The starting design is a 116-residue nanobody that sits against the strands of small ribosomal subunit protein uS17. All structures and outcomes here are computed, so better and worse refer to predictions rather than measured affinities.

Target: MKDRRKRFIGRVTSDKMDKTVVVTVEELVRHPLYGKVIRRRRKFMAHNEGNLARMGDLVQIVESRPLSRRKRWVVEAILERAQKPVEPVPEQLPGEEILSE

Starting design: QLQLVESGGGLVQAGGSLRLSCTASGSTAGMGWFRQGPGKEREFVAYILVDAGGIYYADSVKGRFTISRDNAKNTLYLQMNSLKSEDTAVYYCAALSPSSRTKFVWGKGTRVTVSS

Predicted structure:
Amino acid sequence: MKDRRKRFIGRVTSDKMDKTVVVTVEELVRHPLYGKVIRRRRKFMAHNEGNLARMGDLVQIVESRPLSRRKRWVVEAILERAQKPVEPVPEQLPGEEILSE
Amino acid sequence: QLQLVESGGGLVQAGGSLRLSCTASGSTAGMGWFRQGPGKEREFVAYILVDAGGIYYADSVKGRFTISRDNAKNTLYLQMNSLKSEDTAVYYCAALSPSSRTKFVWGKGTRVTVSS
């Protein structure tokens, strides 16, 4: 088993730091007993080698050993470039949970 | 070296449906579909994480396209419904390479033409 690292796909919502981005991942989760669907947003601090990922890009991130106190992810691929300036995502929408990783 | 072989492209009337397939020759961390329309840059369509099942779609195809994967056959599918003329493109399968030197491996593409 070569690679069991966890991966997520999300949008870059901050690119202010050198070689580091904040990636916001949206998930739809279903309550196992009642079936209610909840939209959950999680934020990840990810290493951005060469500063290639930019605000608004859709990226794949992969789990890594801690690179700093909060940076435990690495940008593995850029799936889609932003076509226009990305407006800030509202802090909370109905049916959303926001978690920081 | 990881290789990707697409199939399922063709000519279809607007409103019709088509299913694309892509078989990978080896392990992948994620697979997806991209497309390039006439005179346009290649654009993201849909992506799936192999182990976790995370799925993401471009806004232009949400509700019409469904990505899925058969892990046993190492095969990626794209079910395209309610096709529009603007969906006309060469559709490329892409997979994350296990090599540290290559981020994506690309198939040769399969042509989809949607006529009015």
């Amino acid at each position: 088993m070569k690679d069991r690292r966890k991966r997520f796909i999300g949008r870059v919502t901050s690119d202010k730091m050198d070689k580091t981005v904040v990636v916001t991942v949206e998930e739809l989760v279903r309550h196992p007993l009642y079936g209610k669907v909840i939209r959950r947003r999680r934020k990840f601090m990810a290493h951005n080698e060469g500063n290639l990922a930019r605000m608004g890009d859709l990226v794949q991130i992969v789990e890594s050993r801690p690179l700093s106190r909060r940076k435990r992810w690495v940008v593995e691929a850029i799936l889609e470039r932003a076509q226009k300036p990305v407006e800030p995502v509202p802090e909370q929408l109905p049916g959303e949970e926001i978690l920081s990783e | 070296q990881l290789q990707l072989v697409e199939s399922g492209g063709g000519l279809v009337q607007a409103g019709g449906s088509l299913r694309l397939s892509c078989t990978a020759s080896g392990s992948t961390a994620g697979m997806g579909w991209f497309r390039q329309g006439p005179g346009k840059e290649r654009e993201f369509v849909a992506y799936i994480l192999v182990d976790a099942g995370g799925i993401y779609y471009a806004d232009s195809v949400k509700g019409r396209f469904t990505i899925s994967r058969d892990n046993a056959k190492n095969t990626l599918y794209l079910q395209m419904n309610s096709l529009k003329s603007e969906d006309t493109a060469v559709y490329y399968c892409a997979a994350l390479s296990p090599s540290s030197r290559t981020k994506f491996v690309w198939g040769k593409g399969t042509r989809v033409t949607v006529s009015s």

Numbering runs sequentially along each chain rather than by an antibody scheme, and residues belong to the binder unless identified as the target's. L49 lies against target R7, F8, I9 and Q60. Y47 contacts target I9, Q60 and L79, with a hydrogen bond to the glutamine. Around them, A29 meets target R7, Y56 target I9 and L58, F44 target L58 and E80, L96 target E76, and F104 target A77 and L79. Each trial modifies the best variant so far, called the working design, and is compared with it.

Q: What does the substitution P98->Y do?

A: It is predicted to improve binding greatly and is kept. Proline has no steady contact, whereas tyrosine reaches M1, K2 and D3 in the target's N-terminal loop, plus target R7. The large ring probably helps by covering more surface, although the pose also shifts.

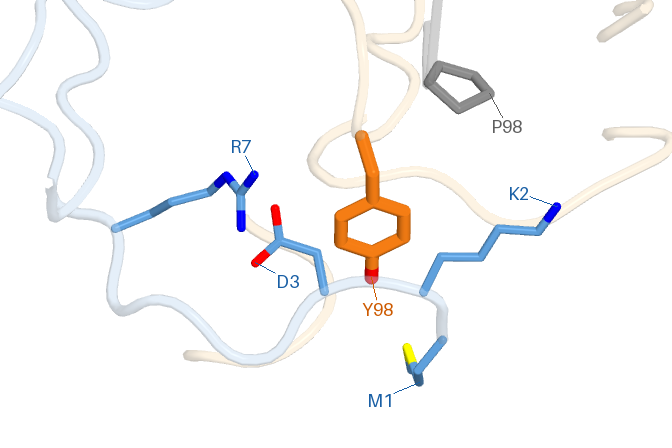
P98->Y beside target M1, K2, D3 and R7, with the old side chain gray, the new one orange and target residues blue. Dashes in these pictures mark polar contacts in a single prediction; only those that persist from model to model count as bonds in the text.

Q: How do A29->T and Y56->T fare together?

A: This variant is expected to be a stronger binder and becomes the working design. As the pose shifts again, T29 stays against target R7 and adds a hydrogen bond to target Q60, which alanine's side chain cannot make. Y56 has no steady contact after the first trial, while T56 meets target I9 and L58. Either substitution could account for the gain.

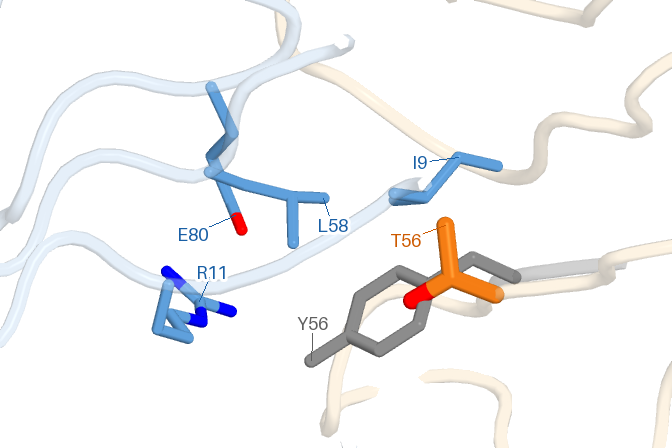
Y56->T beside target I9, R11, L58 and E80.

Q: What follows from S27->D?

A: Predicted binding is about the same, so S27 stays. Serine grazes target K2 and aspartate contacts it more fully, but the opposite charges bring no evident benefit.

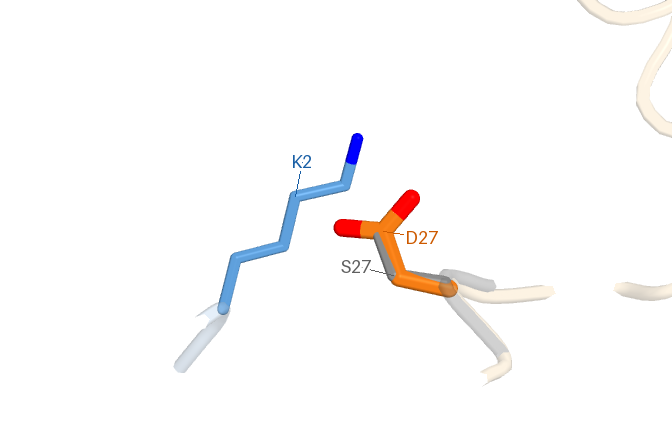
S27->D beside target K2.

Q: What happens with L49->M?

A: It is predicted to impair binding severely and is dropped. Leucine fits against target R7, F8, I9 and Q60, while the methionine variant cannot be placed reliably. A longer, more flexible chain may suit this strand surface poorly.

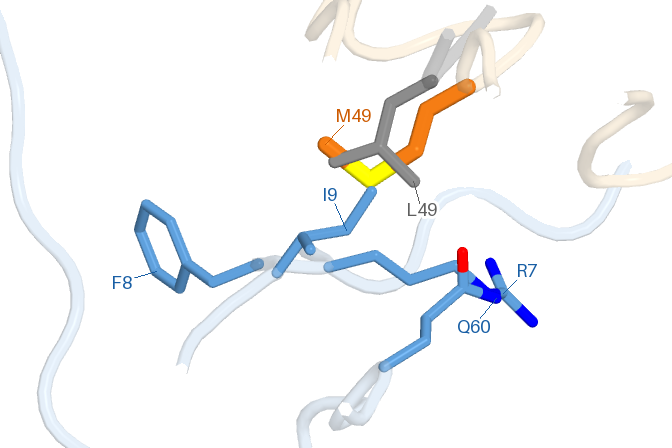
L49->M beside target R7, F8, I9 and Q60.

Q: What about T28->A with A52->S?

A: The pair is predicted to improve binding, and both are carried forward. Position 28 has no steady contact either way, position 52 loses a faint touch on target R7, and T56 leaves target L58. These contacts do not explain the gain.

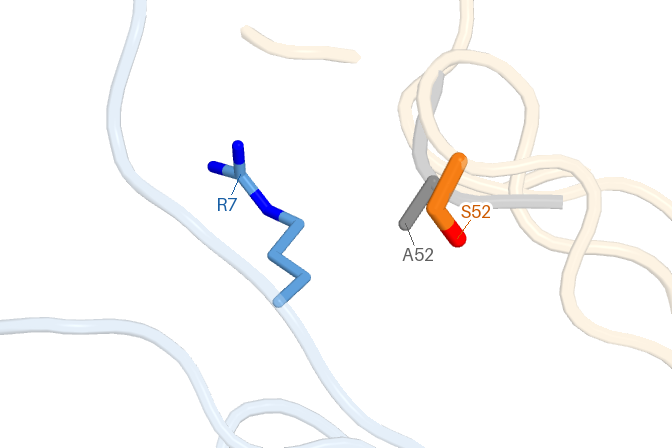
A52->S beside target R7.

Q: How does L49->I with Y98->R compare?

A: A much weaker binder is expected, so neither is kept. Isoleucine retains target R7, F8 and I9 but loses target Q60. Arginine gives up tyrosine's contacts, now with target M1, K2 and D3, and puts a positive charge near target R7. Poorer fit and repulsion may both contribute.

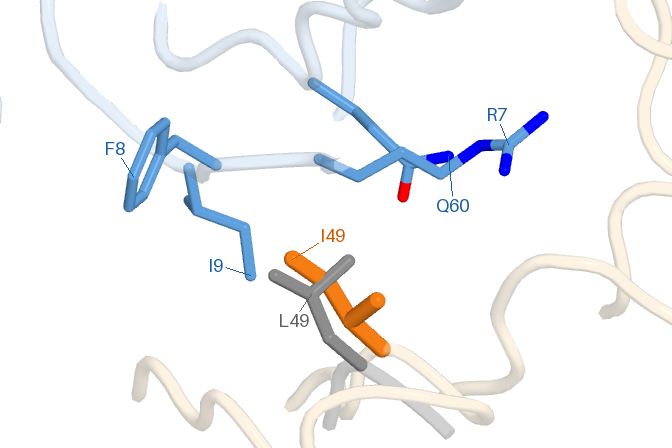
L49->I beside target R7, F8, I9 and Q60.

Q: What do D51->T and Y98->N do?

A: They are predicted to impair binding and are set aside. Position 51 loses faint contacts with target K2 and D3, and N98 only brushes target D3. Asparagine may be too small to cover the loop as tyrosine does, though its effect is not isolated.

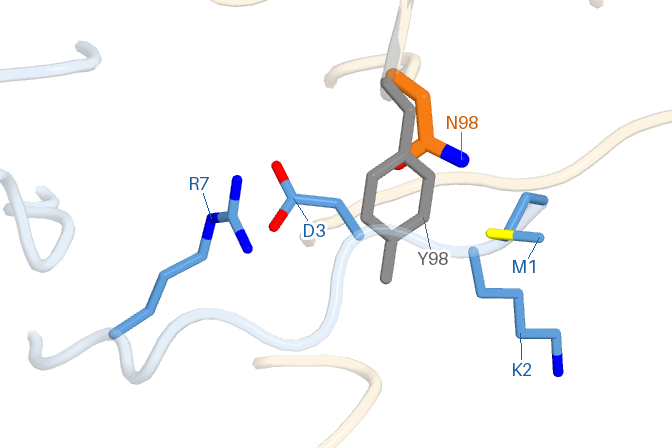
Y98->N beside target M1, K2, D3 and R7.

Q: What is the effect of Y47->N?

A: The variant is expected to be a far weaker binder, and Y47 stays. No dependable pose emerges. Asparagine can form hydrogen bonds, but probably lacks the reach and nonpolar surface that let tyrosine span target I9, Q60 and L79.

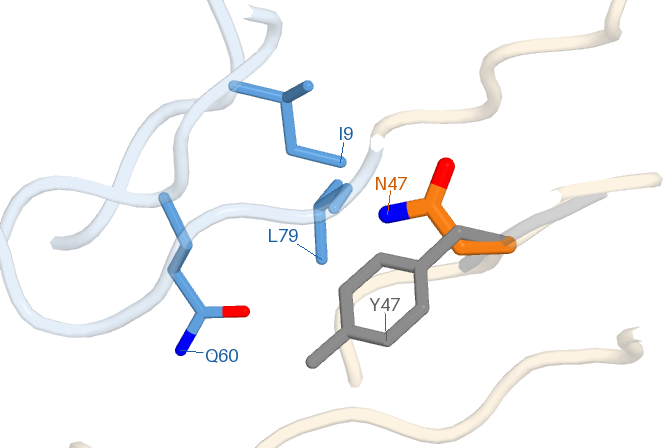
Y47->N laid onto the earlier design's pose, with target I9, Q60 and L79.

Q: How do T29->Y and Y98->P fare?

A: They are predicted to impair binding greatly and are dropped. The pose is uncertain. Tyrosine may be too bulky where T29 meets target R7 and Q60, and proline reverses the favorable substitution that reaches the target's N-terminal loop.

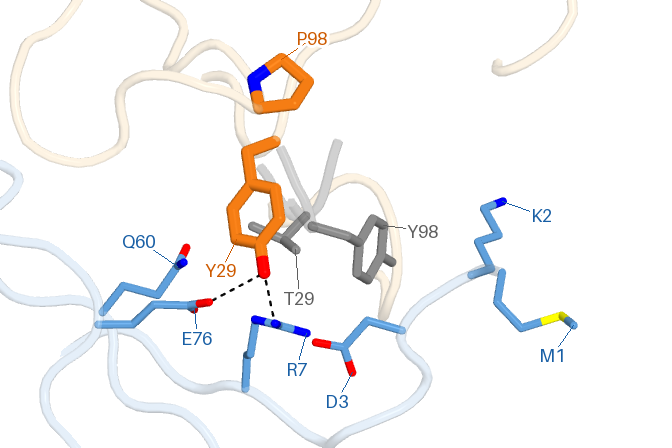
T29->Y and Y98->P with target M1, K2, D3, R7, Q60 and E76.

Q: What comes of Y47->T with R101->H?

A: This is expected to be a much weaker binder, leaving the working design unchanged. It has no reliable placement. The substitutions remove both the ring that meets target I9, Q60 and L79 and an arginine that forms a salt bridge with target E76. Any relief of repulsion between R101 and target R5 apparently fails to compensate.

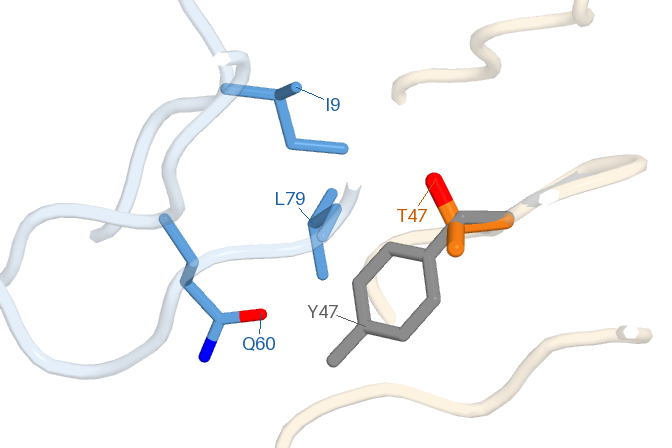
Y47->T laid onto the earlier design's pose, with target I9, Q60 and L79.

Q: What happens when L49->N accompanies Y98->P?

A: The combination is predicted to impair binding sharply and is rejected. N49 trades leucine's broad contact for a hydrogen bond to the backbone of target R7. P98 touches target K2 and makes a backbone hydrogen bond with target D3, but loses target M1. The shifted pose adds hydrogen bonds to target E26, L28 and E80 while separating T29 from target R7 and Q60. The new bonds seem a poor exchange for the lost packing.

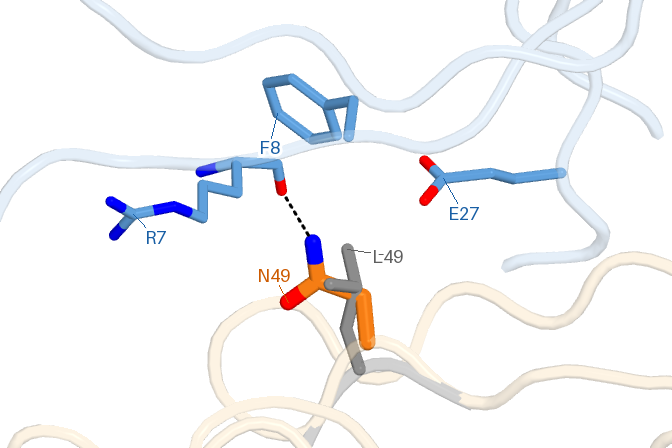
L49->N with target R7, F8 and E27, the old binder laid onto the new pose.

Q: How does G30->L with Y47->L turn out?

A: A weaker binder is expected, and neither is retained. Where glycine only grazes target Q60, L30 reaches target I9 and L79, but L47 keeps only target I9. The pose shifts, and both positions 29 and 47 lose their hydrogen bonds to target Q60. Gains elsewhere, including a salt bridge from K62 to target E26, appear insufficient.

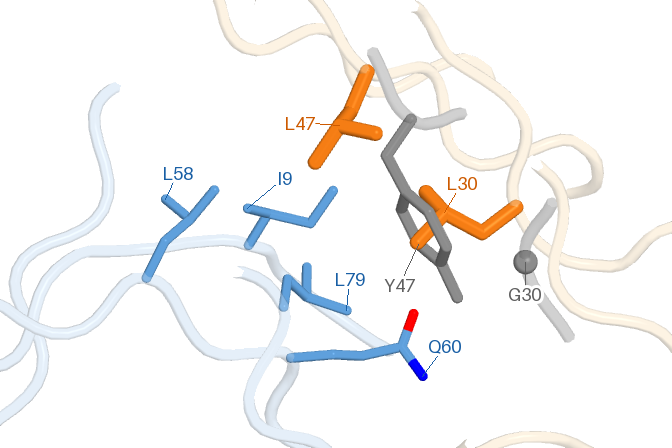
G30->L and Y47->L beside target I9, L58, Q60 and L79.

Q: What does L49->M do now that A28 and S52 are present?

A: It is again predicted to impair binding severely, so leucine remains. This time methionine is placed against target R7, F8 and I9 but misses target Q60. Shape appears to matter here beyond hydrophobicity alone.

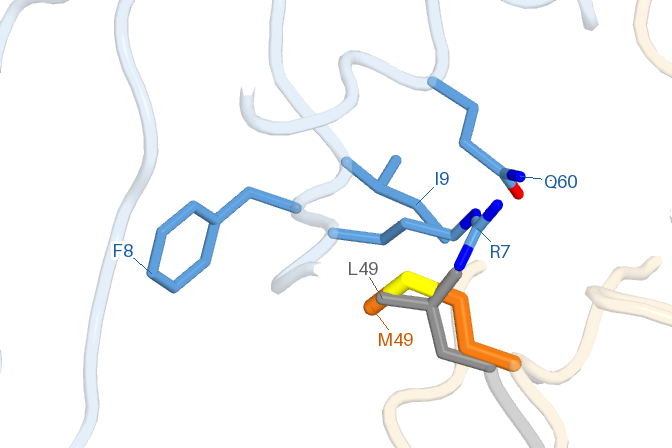
L49->M with target R7, F8, I9 and Q60.

Q: What about Y98->W with F104->G?

A: The result is expected to be a far weaker binder and is discarded. Its pose cannot be trusted. Glycine removes the ring resting on target A77 and L79, and tryptophan may fit the target's loop differently from tyrosine, but the trial cannot separate their effects.

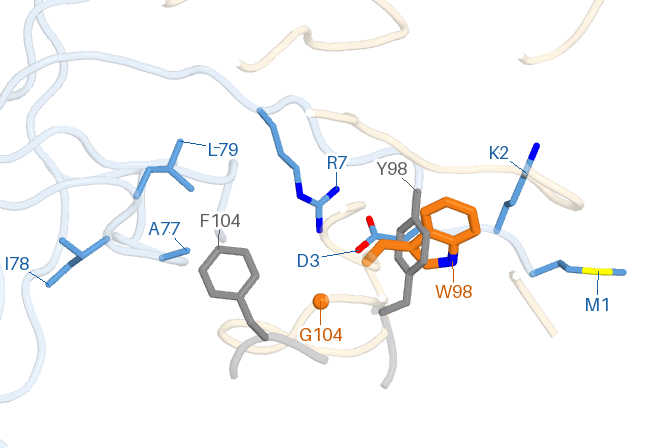
Y98->W and F104->G with target M1, K2, D3, R7, A77, I78 and L79.

Q: How do T29->K and R101->P compare with the working design?

A: They are predicted to impair binding greatly and are not kept. In a shifted pose, K29 leaves target R7 and Q60 for a salt bridge with target E76, while P101 only brushes that glutamate. The salt bridge merely changes hands, which probably cannot repay the loss of threonine's contacts.

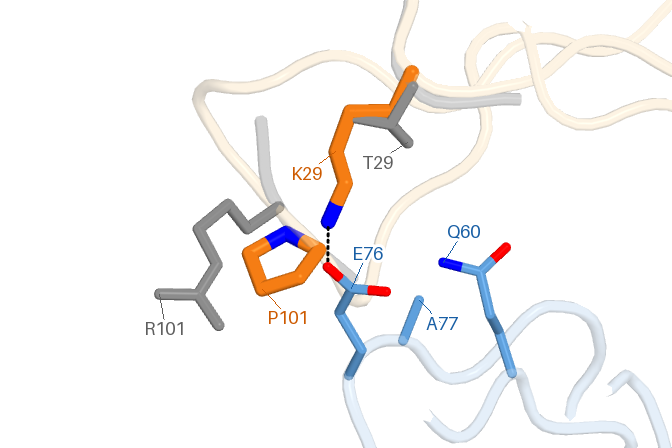
T29->K and R101->P with target Q60, E76 and A77, the old binder laid onto the new pose.

Q: What does Y98->F do?

A: It is expected to give a weaker binder, so tyrosine stays. Phenylalanine keeps target K2 and D3 but loses target M1. Since only the hydroxyl is removed, that group may extend or position the ring's contact with the loop.

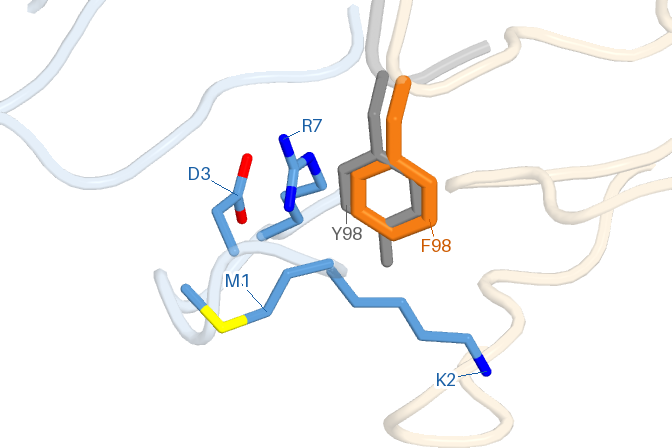
Y98->F beside target M1, K2, D3 and R7.

Q: What follows from T56->P with F104->H?

A: The pair is predicted to impair binding heavily and is dropped. Position 56 still meets target I9, but H104 loses target A77 and scarcely reaches target L79. The pose shifts, giving R101 new contacts with target D3, R7 and Q60 while T29 loses its own. The more polar ring may suit the nonpolar patch poorly, and proline may also constrain the backbone.

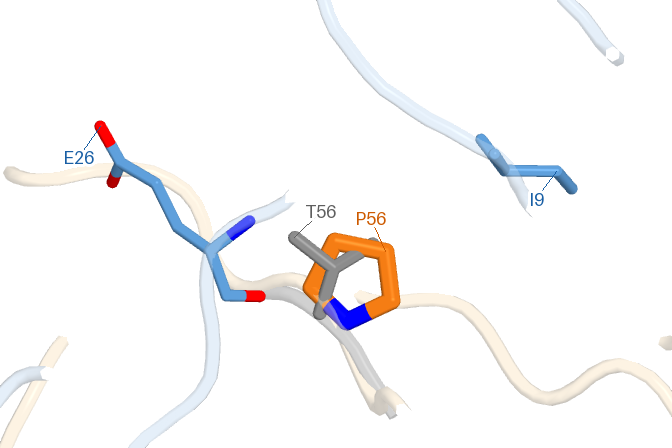
T56->P with target I9 and E26, the old binder laid onto the new pose.

The best design overall carries T28->A, A29->T, A52->S, Y56->T and P98->Y, and is expected to be a much stronger binder than the start.

Final design: QLQLVESGGGLVQAGGSLRLSCTASGSATGMGWFRQGPGKEREFVAYILVDSGGITYADSVKGRFTISRDNAKNTLYLQMNSLKSEDTAVYYCAALSYSSRTKFVWGKGTRVTVSS

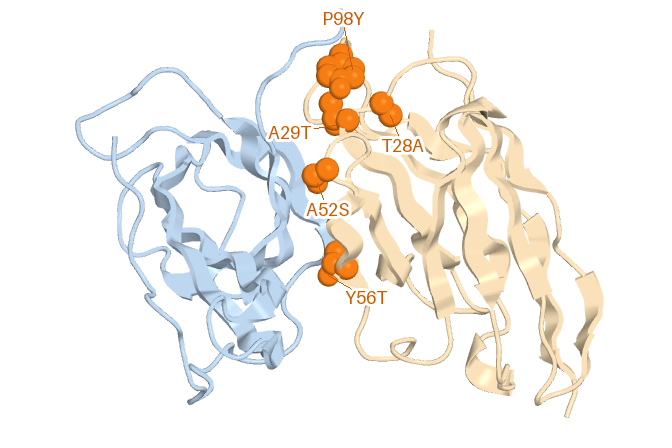
The final complex, with the target pale blue, the binder pale orange and side chains that differ from the start as orange spheres.

The predictions favor closely fitting nonpolar and aromatic side chains across the target's strands: leucine at 49 against target R7, F8, I9 and Q60, and tyrosine at 47 spanning target I9, Q60 and L79. F44 and F104 flank target L79, though neither is tested alone. Tyrosine is preferred at 98, covering target M1, K2 and D3.

The favored design also has hydrogen bonds from T29 and Y47 to target Q60 and a salt bridge from R101 to target E76, with the evidence for 29 and 101 coming from paired substitutions. The predictions argue against methionine at 49, smaller side chains at 47 and losing the ring or hydroxyl at 98. More tentatively, they discourage positive charge beside target R7 and giving up the nonpolar ring at 104.